The target is a TetR/AcrR family transcriptional regulator.

Target sequence: MSLAVARKPLRADAARNVDKIITAARQCFREFGPDVPLQTIAMTAGVGPATLFRNFADKEELVLAALNRQLRLTVDPVIEGALADIDAAAGLFRVMESLMDASSADANLLGAVAGRRELLTGITGSLMESISVLLVRGQGQGSLRPDISMTDMFRLLAMLIGVVDTMEPGSDAWRRPLALVEDAIRTTRPARPLPPHVPVPAATTPAAPPLAALEDPELG

Starting binder: MSKEELEEIARLAFALVVIAESRRKRSKDGSSSPSSIAFIFFADMARAYVKEFPGGEEIVKKYS

Here is the predicted structure of the unmutated complex.
């Protein structure tokens, strides 16, 4: 008889269970939101509750693992490829595309980790670093306009992500405004100089109604 | 990166967090919109970037 029934090592079986649980978690958070019960995730993954708890101490640990897996699979390869690309401008816009895609696709997963976001700093810092490197490199290559800063890049990204609420959830409608941004900064002959840089104000709190006035609607 | 540029990035990141939190507090069900969640994500990325420079942790604390 065939020996094809030989089992994989225990480490491979445990890794497969972890992968199934993380994949199911990502699916469940996307479909049902951050409050989905862990038992629903276990059933979706095809594992028992004991198996889930053996691998993840609580929901927050599972959400962090799911987010880390998502970022490593989708963003890290793009960063590596972009930094290796001799065309720094092309690399920059591939990184920006990856950021837009990640930010629009997994909003519910990001919301679920709101209390522990600092645990993501290693991955999130390298994304901004890659944008900084590619901007400077592209400017040195003459393929990106020389008069924009990292503050400008961050504001442009914030403008793009700020309008995703006007688009179908999960769509790639952000690609059109991103392409307009690309044309604006990938120019070799800007039509005119930019207005002078205006610093971000030192007092950064937006004007808002006083919270004290809102806290006592009944005076109680 | 100059200290002033790092402070600008940190202030901008803080402004995005404040905007996202203000929107969440005003919503009827306390939920965050996709753009507000992404603002927090971008702010976290910008803060992590600033922290990689000398003095960056102090700058991020200043604008928290």
């Amino acid at each position: 008889m065939s020996l094809a029934v030989a089992r994989k090592p225990l480490r491979a079986d445990a890794a497969r269970n972890v992968d199934k649980i993380i994949t199911a978690a990502r699916q469940c958070f996307r479909e049902f939101g951050p409050d989905v019960p862990l038992q629903t995730i276990a059933m979706t993954a095809g594992v028992g509750p004991a198996t889930l708890f053996r691998n993840f101490a609580d929901k927050e640990e599972l959400v962090l693992a799911a987010l880390n897996r998502q970022l490593r699979l989708t963003v890290d390869p793009v960063i590596e490829g972009a930094l290796a690309d001799i065309d720094a401008a092309a690399g920059l816009f591939r990184v920006m595309e990856s950021l837009m895609d990640a930010s629009s696709a997994d909003a519910n997963l990001l919301g679920a980790v709101a209390g522990r976001r600092e645990l993501l700093t290693g991955i999130t810092g390298s994304l901004m670093e890659s944008i900084s490197v590619l901007l400077v490199r592209g400017q040195g290559q003459g393929s990106l306009r020389p008069d924009i800063s990292m503050t400008d890049m961050f504001r442009l990204l914030a403008m793009l992500i700020g309008v995703v609420d006007t688009m179908e959830p999960g769509s790639d409608a952000w690609r059109r405004p991103l392409a307009l941004v690309e044309d604006a900064i990938r120019t070799t002959r800007p039509a005119r100089p930019l207005p002078p840089h205006v610093p971000v104000p030192a007092a950064t709190t937006p004007a808002a109604p006083p919270l004290a006035a809102l806290e006592d609607p009944e005076l109680g | 990166m100059s200290k002033e540029e790092l402070e600008e990035i940190a202030r901008l990141a803080f402004a995005l967090v404040v905007i996202a939190e203000s929107r969440r507090k005003r919503s009827k069900d306390g939920s965050s919109s996709p753009s507000s969640i992404a603002f927090i994500f971008f702010a976290d990325m910008a803060r992590a970037y600033v922290k990689e420079f000398p003095g960056g942790e102090e700058i991020v604390k200043k604008y928290s």

All structures and binding outcomes here are computed predictions rather than measurements.

The first candidate makes the binder substitutions D44Q and A48H. Judged against the starting design, its predicted hold on the target is neither firmer nor looser. Both positions lie in helix 2. D44 forms a salt bridge with target R117, whereas Q44 rests against target L120, and position 48 moves from target T121 to T124 and G125. Binder E21 takes over the pairing with R117, which may compensate. The start remains the running best.

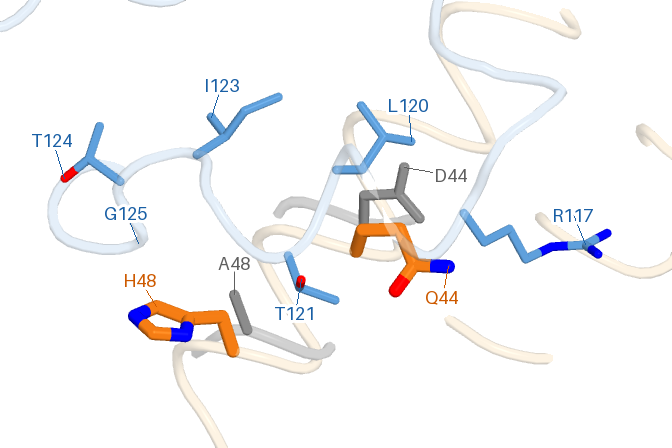
D44Q and A48H near target R117, L120, T121 and T124, with old side chains gray, new ones orange and target residues blue. Throughout, dashed lines are the polar contacts of just the one model drawn; only those that persist from model to model count as bonds in the text.

If F42R and D44S were made, binding would probably be severely compromised. F42, in helix 2, nestles among target L99, F154, L157 and I161, while D44 pairs with target R117. This candidate cannot be placed reliably, so there are no new contacts to read. A charge in that hydrophobic pocket is a plausible cause, but neither substitution is tested alone.

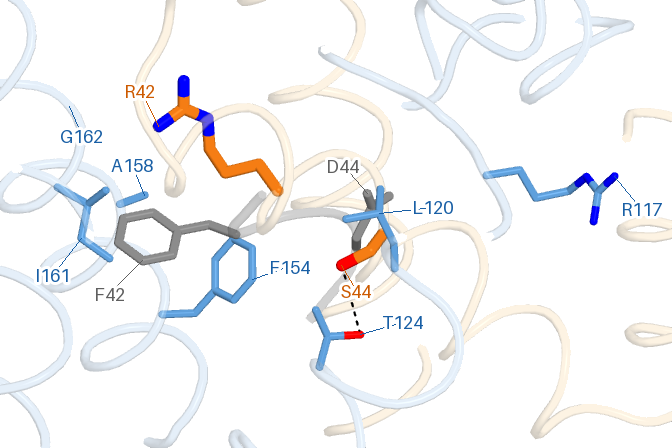
F42R and D44S with target R117, F154, A158 and I161.

The predicted outcome of S33R is no real change in binding. This loop serine hydrogen bonds to target D165, while arginine only leans against it. Binder F14 also picks up target T204, but the candidate is not kept.

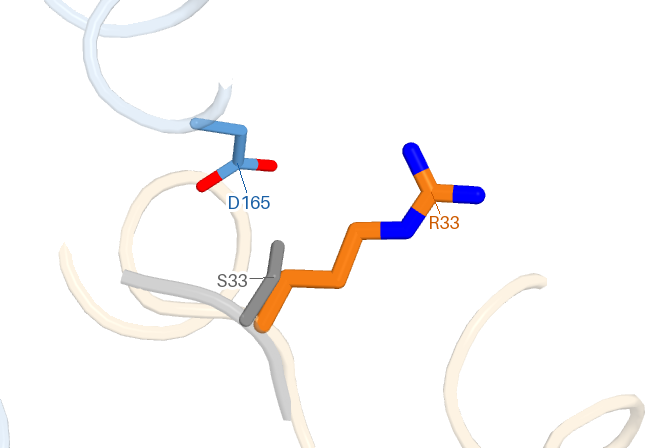
S33R beside target D165.

With E8D and Y49F, the modelled hold on the target is firmer than the running best's. In helix 1, the shorter D8 keeps the hydrogen bonds to target H197 and the V200 backbone but gives up the one to T151. In helix 2, F49 loses tyrosine's hydrogen bond to target S132, stays against M128, E129 and S132, and adds M150 and F154. A plain ring may suit those nonpolar neighbours, though the credit cannot be divided. Both substitutions enter the running best.

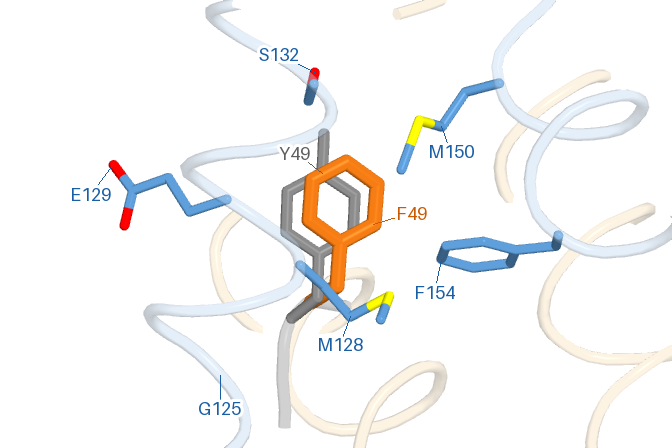
Y49F among target M128, E129, S132, M150 and F154.

Making I40V would probably leave binding untouched. Either side chain at this helix 2 position lies against target R117, so isoleucine's extra carbon seems dispensable. I40 stays.

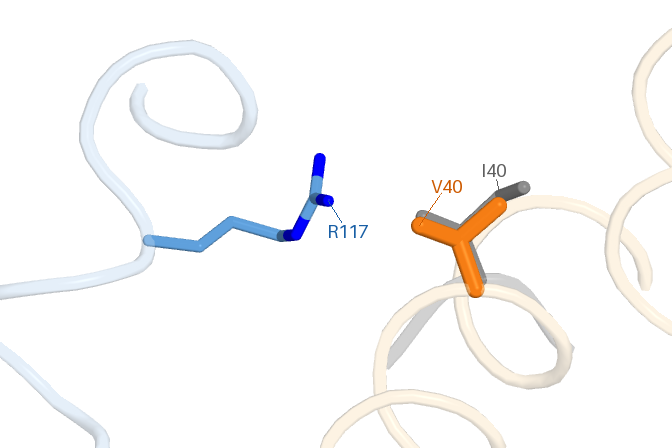
I40V beside target R117.

The expected outcome of D8H with F49Y is a loss of binding. H8 trades aspartate's hydrogen bonds to target H197 and V200 for one to the V198 backbone, and binder R11 lets go of target V200 and A202. Y49 regains its bond to target S132 while still touching M150 and F154, so those contacts are not unique to phenylalanine. That makes the disturbance around position 8 a reasonable, though unproven, explanation.

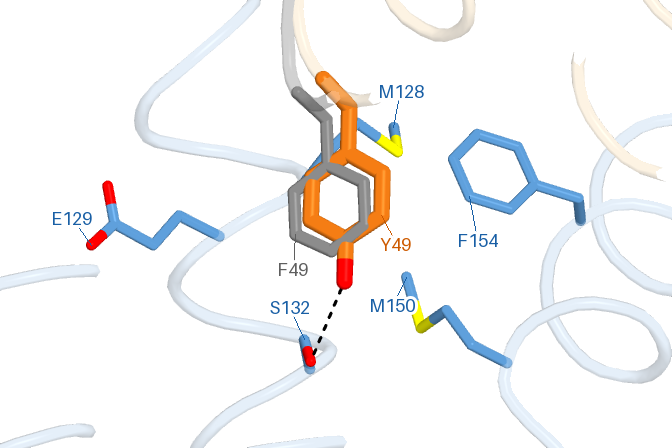
F49Y among target M128, E129, S132, M150 and F154.

Next to the running best, the L12R and F42Y candidate has a far looser predicted hold, and it sits differently on the target. Position 12, in helix 1, leaves target F154 and R155 for V198 and V200. Position 42 loses target M128, L157, A158 and I161 and now lies against T151, F154 and R155. Both substitutions add polarity where nonpolar side chains were packed, which may be why the original arrangement gives way.

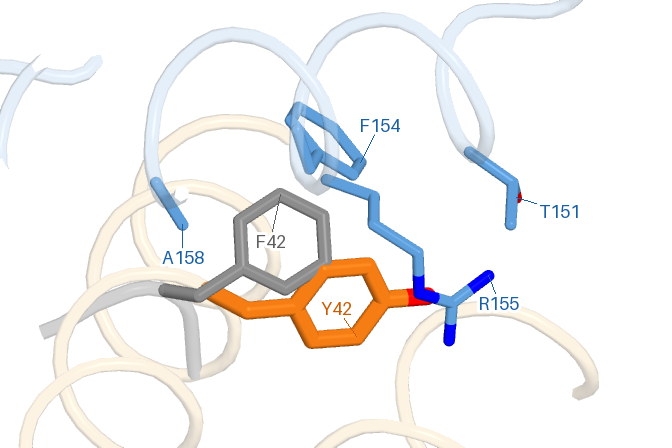
F42Y with target T151, F154, R155 and A158, the old binder laid onto the new pose.

If S35Y and D44Q were introduced, binding would probably suffer badly. S35, early in helix 2, fits against target G162 and hydrogen bonds to D165 through both backbone and side chain, and D44 supplies the salt bridge to target R117. No trustworthy complex emerges for this candidate. Since D44Q is tolerated alongside A48H, suspicion leans toward the bulky tyrosine, though it is not isolated here.

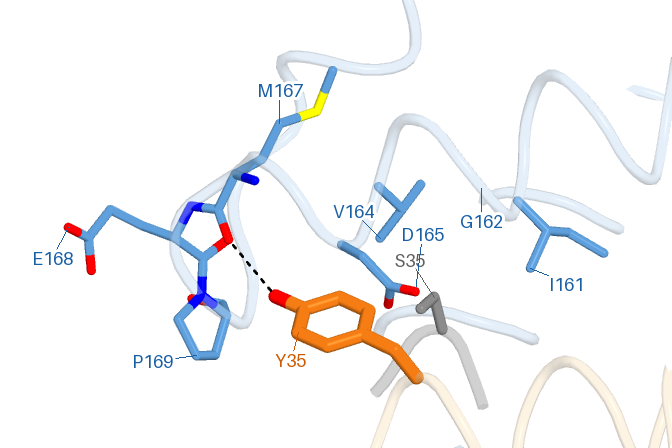
S35Y near target I161, G162, V164 and D165.

For F39I with M45Y, the computed result is weaker binding. In helix 2, I39 keeps phenylalanine's contacts with target I161 and G162 and adds A158, while Y45 touches target L99, T124 and M128 just as methionine does. Those contacts do not explain the loss. Elsewhere, binder E52 comes close to target E129, and repulsion between the two acids may contribute.

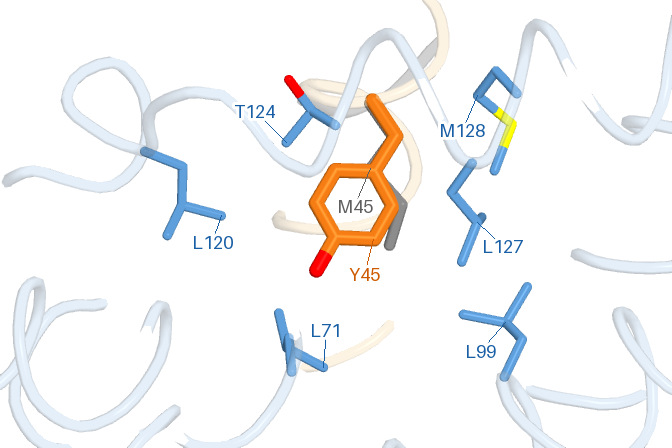
M45Y among target L99, T124, L127 and M128.

The S32Y candidate is predicted to hold the target about as firmly as the running best. The loop serine has no lasting target contact, and tyrosine reaches target A114. That added touch seems to be worth little, and S32 stays.

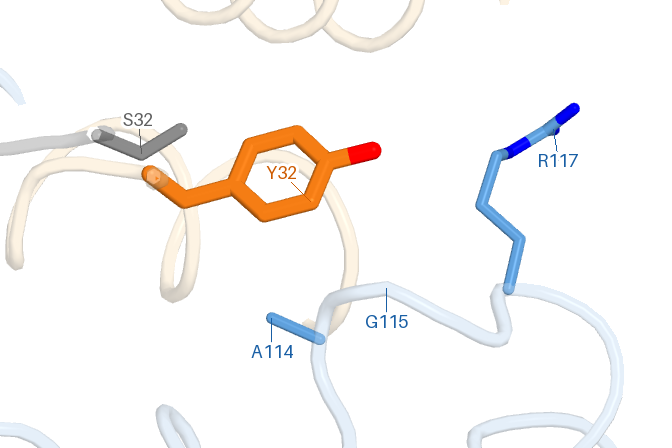
S32Y near target A114, G115 and R117.

Introducing P34Y would probably compromise binding. Proline, at the start of helix 2, touches target A107 and D165. Tyrosine keeps A107, adds V164 and makes a backbone hydrogen bond to D165, so the contacts offer no clear reason. Proline often suits a helix's first turn, and its rigidity may matter here.

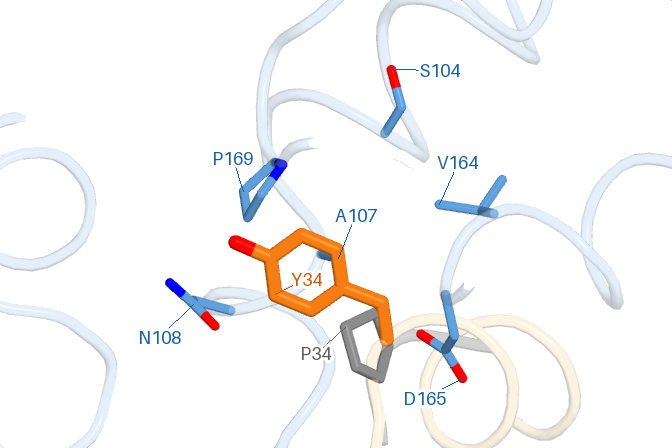
P34Y near target A107, V164 and D165.

The predicted outcome of D8F with F49V is a large loss of binding, and the binder's placement becomes too uncertain to interpret. Phenylalanine cannot reproduce D8's side-chain hydrogen bonds to target H197 and V200, and valine is probably too short to span target M128, M150 and F154 as F49 does. Either or both could be responsible.

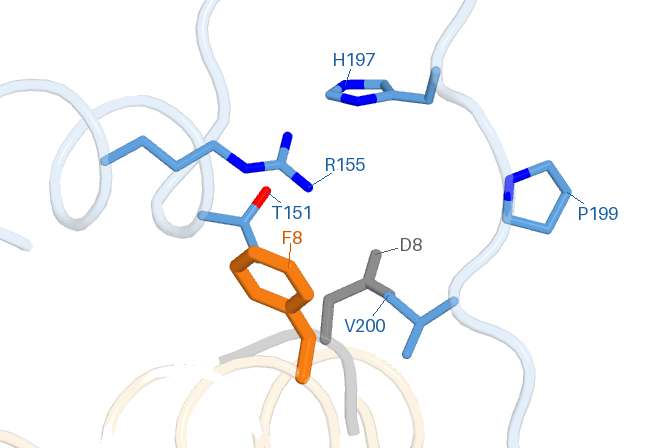
D8F near target T151, H197, P199 and V200.

Judged against the running best, F39N with F41I leaves the modelled grip about the same. N39 stays against target I161, loses G162 and hydrogen bonds to the A158 backbone. Further along helix 2, F41 touches target L110, V113, R117 and L120, of which I41 keeps only L120. Neither ring appears essential in this combination. Binder E52 again approaches target E129, so that proximity need not bring a loss. Neither substitution is kept.

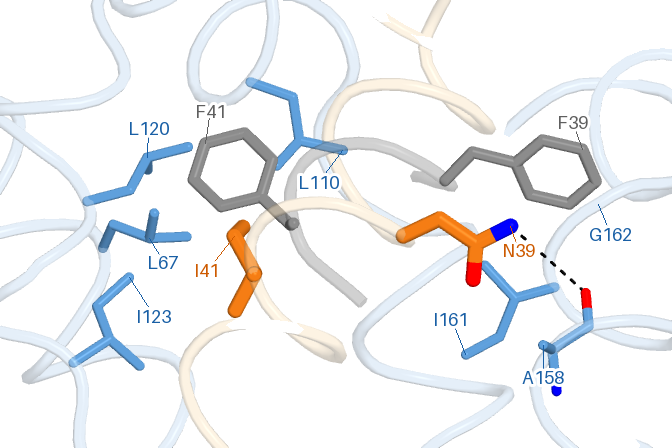
F39N and F41I with target L110, L120, A158 and I161.

If E52K were made, binding would probably be greatly improved. In the running best, E52 in helix 2 has no steady partner on the target. Lysine lies against target E129 and forms a salt bridge with it. As a lone substitution it earns the credit, most likely because it puts a complementary charge beside that acid. K52 joins D8 and F49 in the running best.

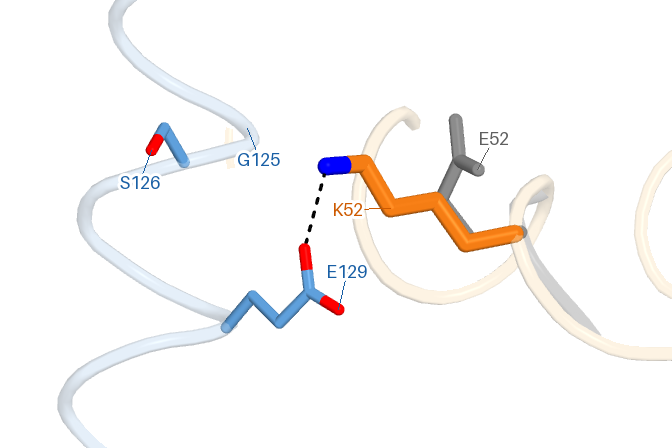
E52K near target G125, S126 and E129.

On this background, the computed outcome of S33R is a large loss of binding. Serine's hydrogen bond to target D165 becomes a salt bridge, while binder P34 gains target D165 and binder K52 gains target G125. The contacts do not account for the drop. The same substitution is neutral in the starting design, so tolerance in one sequence may not transfer to another.

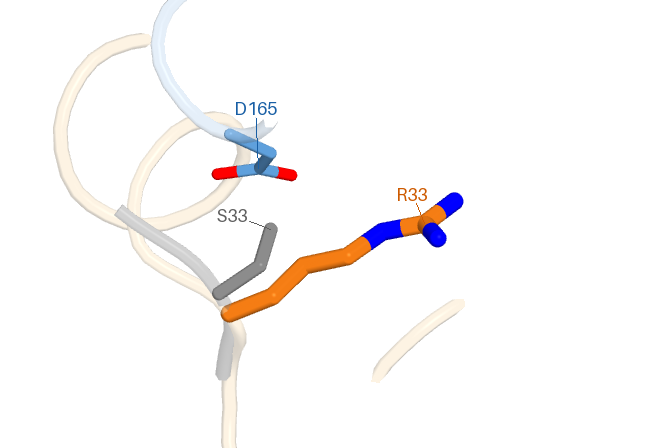
S33R next to target D165.

Compared with the running best, the A46L candidate has a firmer predicted hold. Alanine at this helix 2 position reaches only target F154, whereas leucine spans F154 and M128, probably filling spare hydrophobic space. Its neighbours adjust: binder M45 shifts from target T124 to I123, and binder F49 loses target M150. L46 is carried forward.

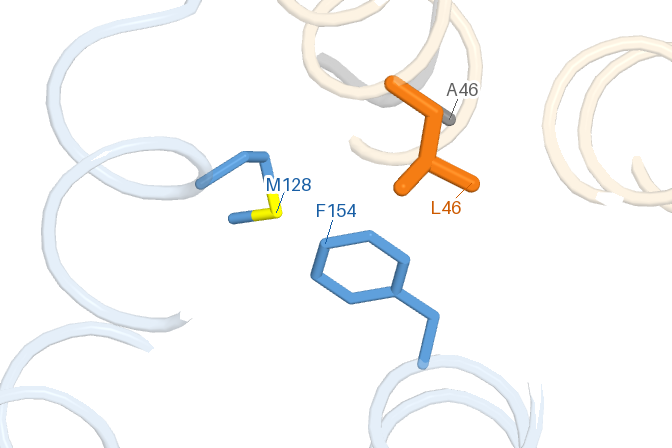
A46L with target M128 and F154.

Making S35Y and M45Y together would probably weaken binding sharply. Y35 touches target V164 and D165 but loses serine's fit against G162 and its hydrogen bonds to D165, although binder R23 now pairs with that acid. Y45 keeps target L99 and M128 and swaps I123 for T124. The lost hydrogen bonds are a plausible cause, but each substitution also appears in an earlier unfavorable pair, so neither can be singled out.

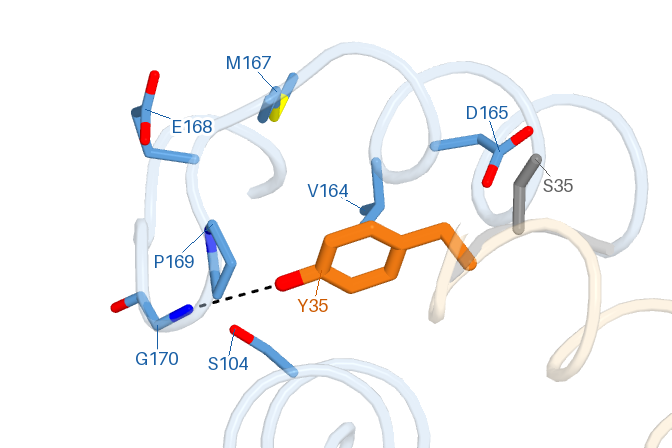
S35Y near target S104, V164, D165 and M167.

The expected outcome of A38G is no real change in binding. This helix 2 alanine only grazes target S103 and I161, and glycine just brushes I161. The methyl group seems to contribute little, and A38 stays.

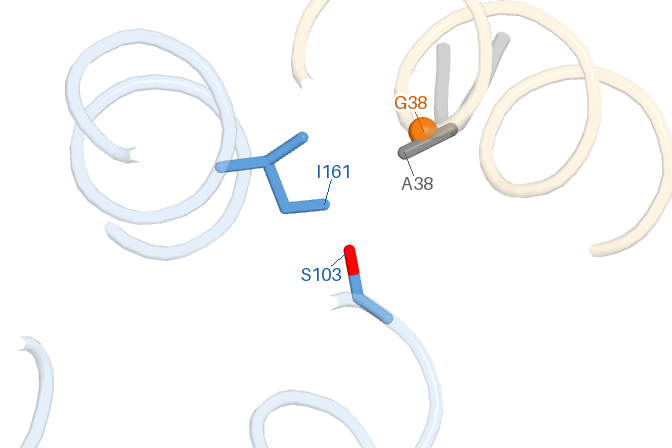
A38G near target S103 and I161.

The best design overall carries E8D, A46L, Y49F and E52K. It is predicted to bind far better than the start, with a confidently modelled interface.

Final binder: MSKEELEDIARLAFALVVIAESRRKRSKDGSSSPSSIAFIFFADMLRAFVKKFPGGEEIVKKYS

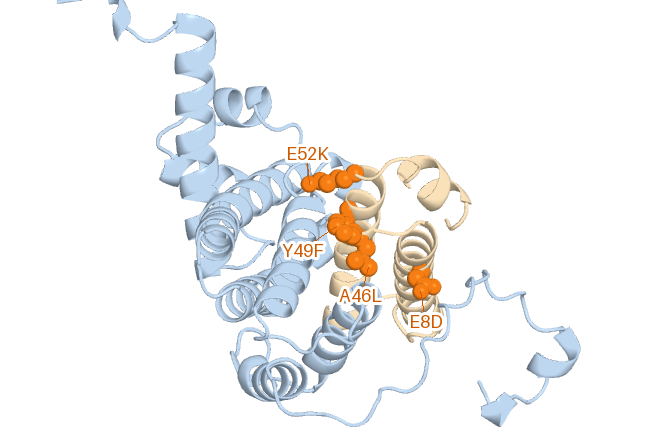
The final complex, with the target pale blue, the binder pale orange and the side chains of E8D, A46L, Y49F and E52K as orange spheres.

For this target, the predictions favor a hydrophobic face on binder helix 2, with F42, M45, L46 and F49 covering the surface around target L99, M128, F154 and I161, helped by binder L12. The clearest individual gains come from lysine at 52, opposite target E129, and leucine in place of alanine at 46. Around that core they favor small hydrogen-bonding residues: binder D8 for target H197 and the V200 backbone, and binder S33 and S35, flanking P34, for target D165.

The substitutions tried at binder positions 32, 38 and 40 make little predicted difference, as do the pairs F39N with F41I and D44Q with A48H. The predictions argue against tyrosine at 34 and, in the improved background, arginine at 33. With less certainty, because the evidence comes from paired substitutions, they also disfavor polar or charged side chains at 12 and 42, rings at 8, tyrosine at 35 or 45, and valine at 49.